The target is a HicB-like antitoxin domain-containing protein from Synergistales.

Target sequence: MKRGKDVRVYPALLSEEGTYVNVRFPDLPGCVTFGEGYADAIVSARDALGGHLLCLEEDRDPLPVPTPVGKLRPEEGEVTVLIDVRLDTLRKEESQKSVSKNVTIPRWLNELALEAHVNFSSTLQEALRERLGV

Starting nanobody, numbered sequentially along the chain: QWQLVESGGGLVQAGGSLRLSCTASGFTFSGRLNAWYRQTAGNEREWVAFIRSDGITLYAKSVKGRFTISRDNAKNTVYLQMNSLKPEDTAVYYCATGSRPYLMDRMDHWGQGTPVTVSS

The structures and the changes in binding described here are all computed predictions, not measurements.

The first mutant carries R100F in CDR3. The starting nanobody has no reliable placement on the target, so the partners of R100 are unknown. Predicted binding is essentially unchanged, and the starting design remains the current lead. The new phenylalanine rests against target G51, but this contact brings no clear advantage.

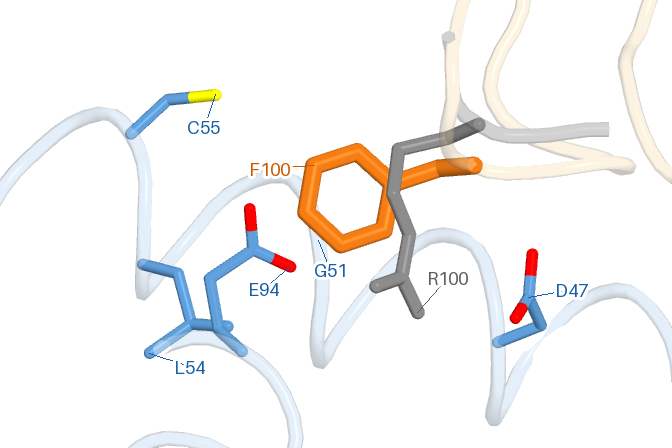
R100F is shown with target D47, G51, L54, C55 and E94, with the old side chain in gray, the new one in orange and target residues in blue. Dashes in these pictures mark polar contacts in a single prediction; the discussion ignores those that don't recur across predictions.

T57A trims a CDR2 threonine whose contacts are likewise undefined. This mutant is predicted to bind worse than the starting design. The side chain loses a hydroxyl and a methyl group, but without a dependable model of the complex the decline cannot be traced to an interaction.

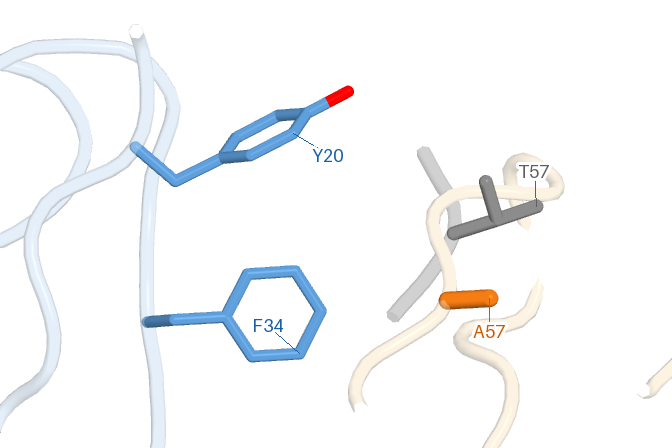
T57A is shown with target Y20 and F34.

In CDR3, S99R replaces a small serine, which has no assignable partner, with a long, positively charged arginine. The mutation is expected to reduce affinity. The binding arrangement stays uncertain and offers no explanation.

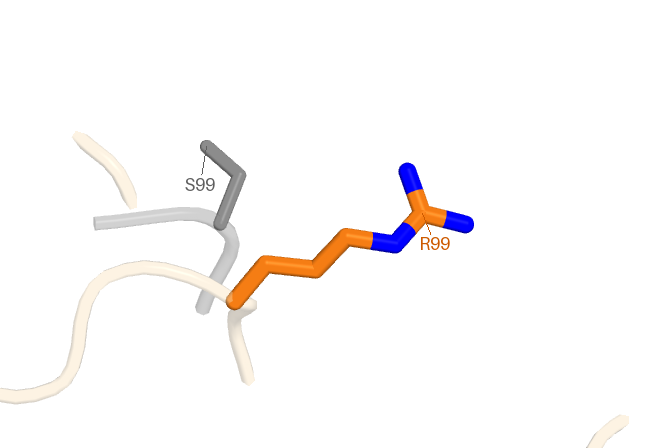
S99R is shown with no target residue close enough to be drawn.

R52L exchanges a CDR2 arginine of unknown contacts for a hydrophobic leucine. Predicted binding is weaker. The leucine cannot be placed reliably either, so a role for the lost charge is only a possibility.

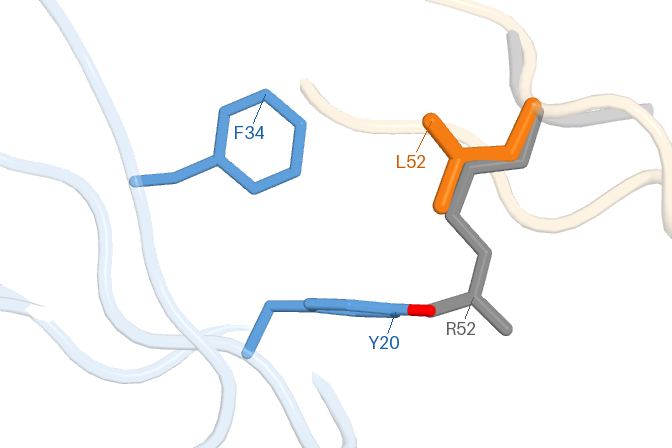
R52L is shown with target Y20 and F34, with the earlier binder laid onto the mutant's pose.

R100K keeps the positive charge of R100, whose partners remain undefined, but replaces its guanidinium group with an amine. The mutant is expected to be a weaker binder. No trustworthy contacts emerge, although the result suggests that charge alone does not describe what this position needs.

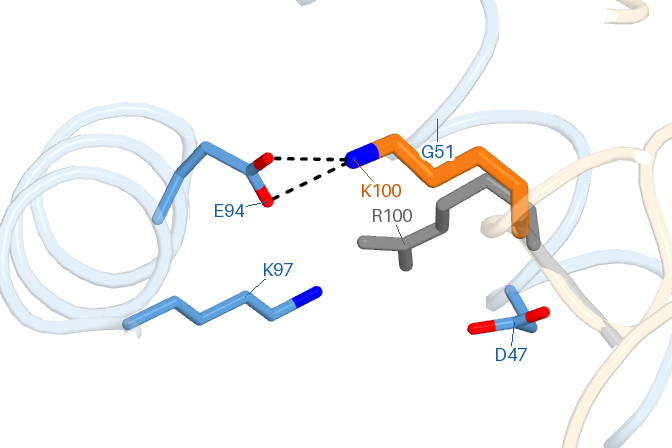
R100K is shown with target D47, G51, E94 and K97.

R52Y puts an aromatic ring in place of the CDR2 arginine, again with no established contacts to compare. It is predicted to diminish binding, and the starting design is retained. The complex is still unresolved, but leucine and tyrosine both remove a positive charge, which may be their shared drawback.

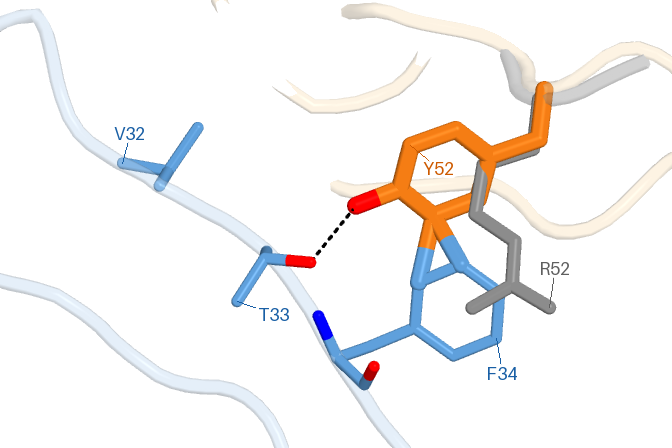
R52Y is shown with target V32, T33 and F34, with the earlier binder laid onto the mutant's pose.

I56L moves the branch point of a hydrophobic CDR2 side chain that has no defined partners in the starting design. This mutant is predicted to bind far better and becomes the current lead. The nanobody now adopts a well-defined position, with L56 nestled against target Y20, F34, G35 and E36. Leucine branches farther from the backbone than isoleucine does, and that shape probably fits these strands and their aromatic rings more comfortably.

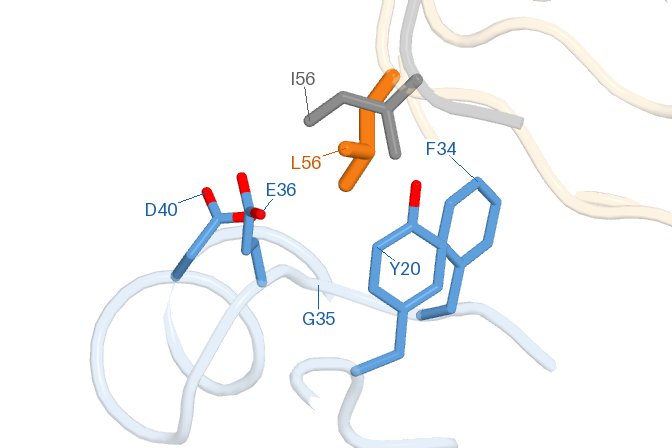
I56L is shown with target Y20, F34, G35, E36 and D40.

S99R is next made on the I56L lead, where S99 only grazes target K97. Predicted binding is much weaker, and the mutation is dropped. The nanobody no longer has a reliable placement. Arginine may be too bulky for this part of CDR3, and its charge may be repelled by target K97. Either would agree with its effect on the starting design.

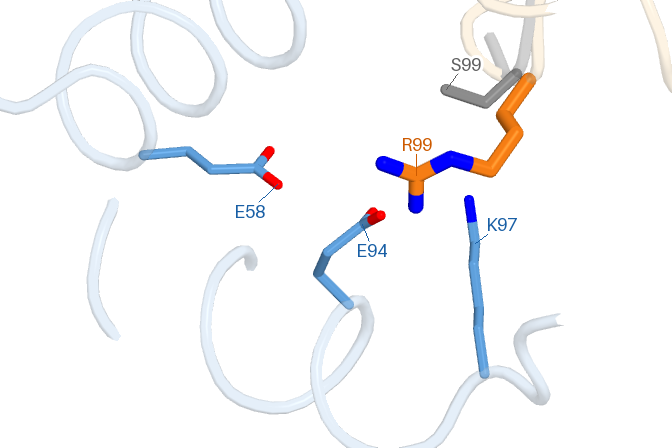
S99R is shown with target E58, E94 and K97, with the mutant laid onto the earlier design's pose.

R100Y alters an arginine that, in the current lead, lies against target D47 and G51 and forms a salt bridge with D47, while also sitting near the like charge of target K97. The mutation is expected to reduce affinity. Tyrosine touches target G51 and C55 but gives up the salt bridge, which plausibly outweighs any relief from repulsion. Phenylalanine may have been tolerated earlier because the starting design had no settled salt bridge to lose, whereas the lysine result cautions that positive residues are not interchangeable here.

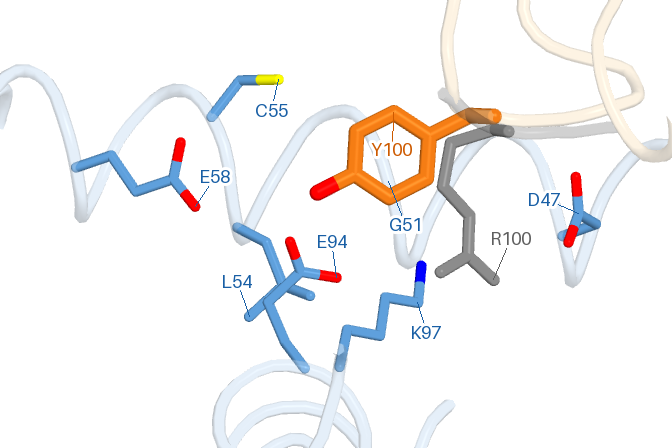
R100Y is shown with target D47, G51, L54, C55, E58, E94 and K97.

T57A is now applied to the I56L lead, in which the backbone of T57 hydrogen-bonds to target Y20. It is predicted to boost binding, making the double mutant the current lead. Alanine keeps the same backbone bond, so the contacts do not explain the gain. Because this mutation had the opposite effect on the starting design, its value appears to depend on the neighboring L56, perhaps through the way CDR2 settles onto the target.

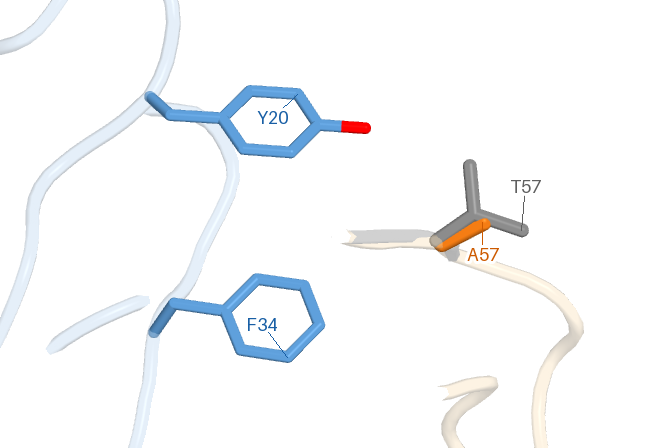
T57A is shown on the I56L background with target Y20 and F34.

A57F adds a phenyl ring to that alanine, whose link to target Y20 runs through the backbone. The mutant is expected to be a far weaker binder than the current lead. Its position on the target becomes uncertain, possibly because the ring crowds CDR2 where it meets the target's strands.

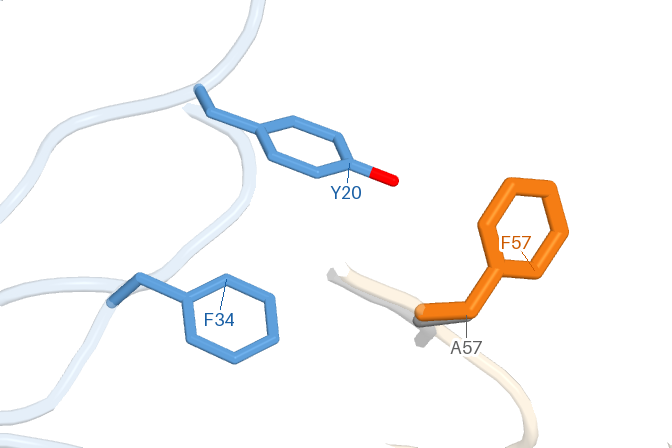
A57F is shown with target Y20 and F34.

Y102R changes a CDR3 tyrosine that rests on target S44 and D47 and hydrogen-bonds through its backbone to target T33 and D47. This mutant is predicted to bind far worse. Arginine preserves those contacts, and adds a salt bridge to target D40 and hydrogen bonds to target S44 and the D40 backbone. Binder D105 also gains a hydrogen bond to target H52, and binder D54 is no longer close to the like charge of target D40. However, binder R52 loses its hydrogen bond to the backbone of target F34, and binder L56 loses its packing against target G35. The new polar interactions apparently cannot make up for a disturbed CDR2 and the missing aromatic ring.

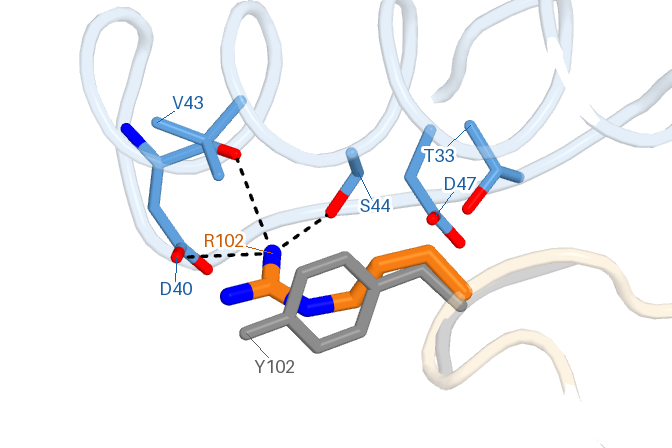
Y102R is shown with target T33, D40, V43, S44 and D47.

D105G removes the side chain of a CDR3 aspartate that sits against target G30. The mutation is expected to enhance affinity, and it joins I56L and T57A in the current lead. Glycine only brushes target G30 and V32, so added contact is an unlikely cause. It may spare the cost of stripping water from a carboxylate that has no salt-bridge partner, or let the loop bend more easily.

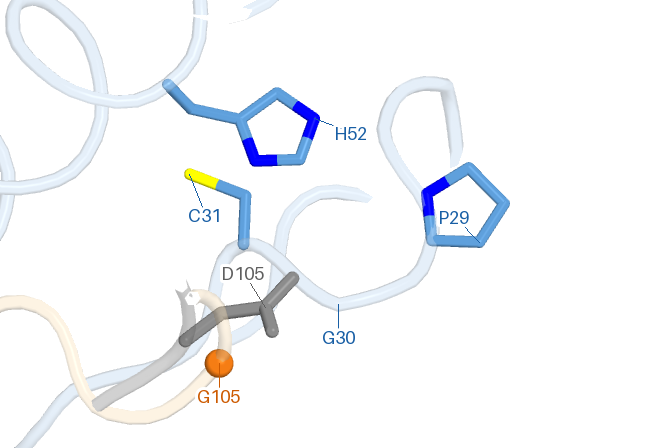
D105G is shown with target P29, G30, C31 and H52.

A57W places tryptophan at the CDR2 alanine whose backbone bonds to target Y20. Predicted binding is weaker than for the current lead, so alanine stays. The backbone bond survives, but binder L103 in CDR3 no longer presses against target G51, suggesting that the bulk shifts the interface. Both aromatic residues are unfavorable here, although the larger costs less. They were tried on different leads, so the two penalties are not directly comparable.

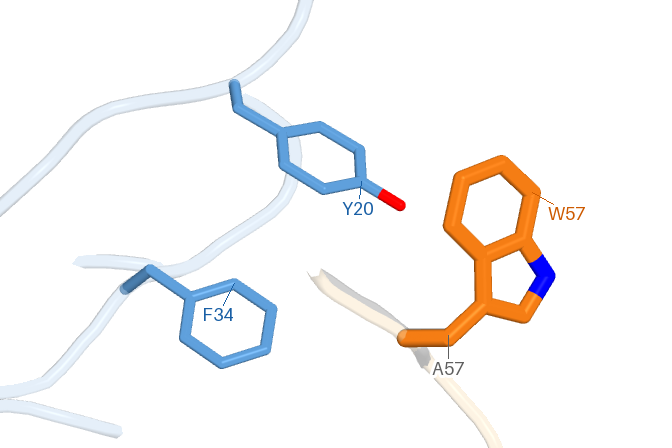
A57W is shown with target Y20 and F34.

F50Y adds a hydroxyl to a CDR2 phenylalanine that makes only glancing contact with target F34. The mutant is predicted to bind about as well as the current lead and is not carried forward. Tyrosine makes the same light contact, and its hydroxyl appears to find no partner on the target.

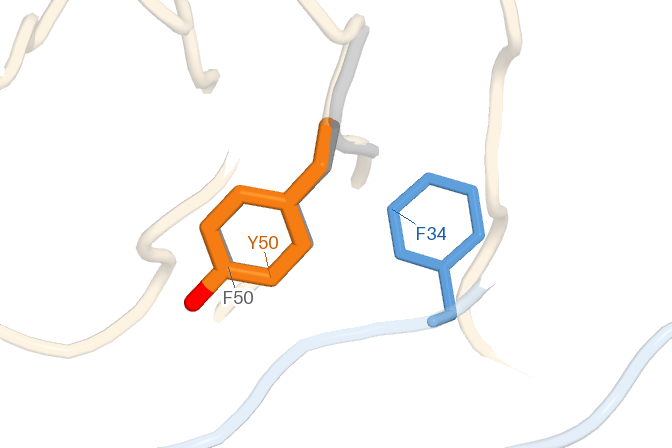
F50Y is shown with target F34.

The best design overall combines I56L, T57A and D105G. It has a confidently modelled interface and is predicted to bind far better than the starting nanobody.

Final sequence: QWQLVESGGGLVQAGGSLRLSCTASGFTFSGRLNAWYRQTAGNEREWVAFIRSDGLALYAKSVKGRFTISRDNAKNTVYLQMNSLKPEDTAVYYCATGSRPYLMGRMDHWGQGTPVTVSS

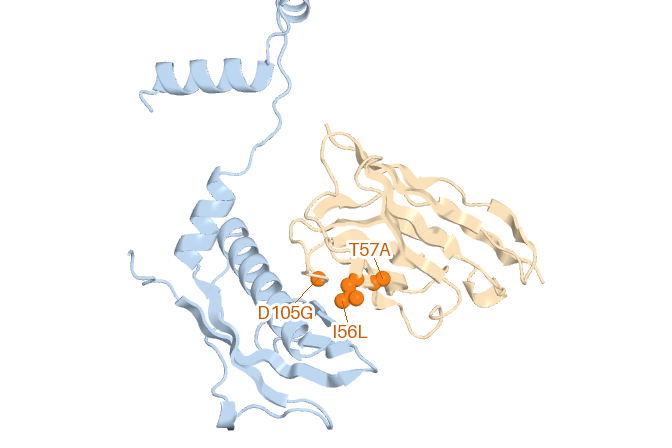
The whole final complex is shown with the target in pale blue, the binder in pale orange and the side chains that differ from the start as orange spheres.

The predictions favor a binder that covers the target's strands with CDR2 and reaches its helical surface with CDR3. In CDR2, they favor leucine over isoleucine at position 56, against target Y20 and F34 to E36. With that leucine present, they favor a small alanine at 57, which bonds to target Y20 through its backbone. Binder L58 adds hydrophobic contact with target Y20 and F34, while binder R52 engages target F34 and forms a salt bridge with target D40.

In CDR3, the predictions favor arginine at 100 to pair with target D47, tyrosine at 102 against target S44 and D47, and glycine over aspartate at 105. Other modelled contacts were not probed by mutation. Binder P101 meets target D47, and the hydrophobic L103 lies against target C31, A48, G51 and H52. Binder M104 covers target V32 to F34 and pairs backbones with V32, while binder R106 rests on target H52 and C55 and forms a salt bridge with D59.

The predictions disfavor aromatic bulk at binder position 57, arginine at 99 or 102, leucine or tyrosine at 52, and lysine or tyrosine at 100. Overall, they favor side chains whose shape and size let both loops sit well, and extra polar contacts alone do not ensure stronger predicted binding.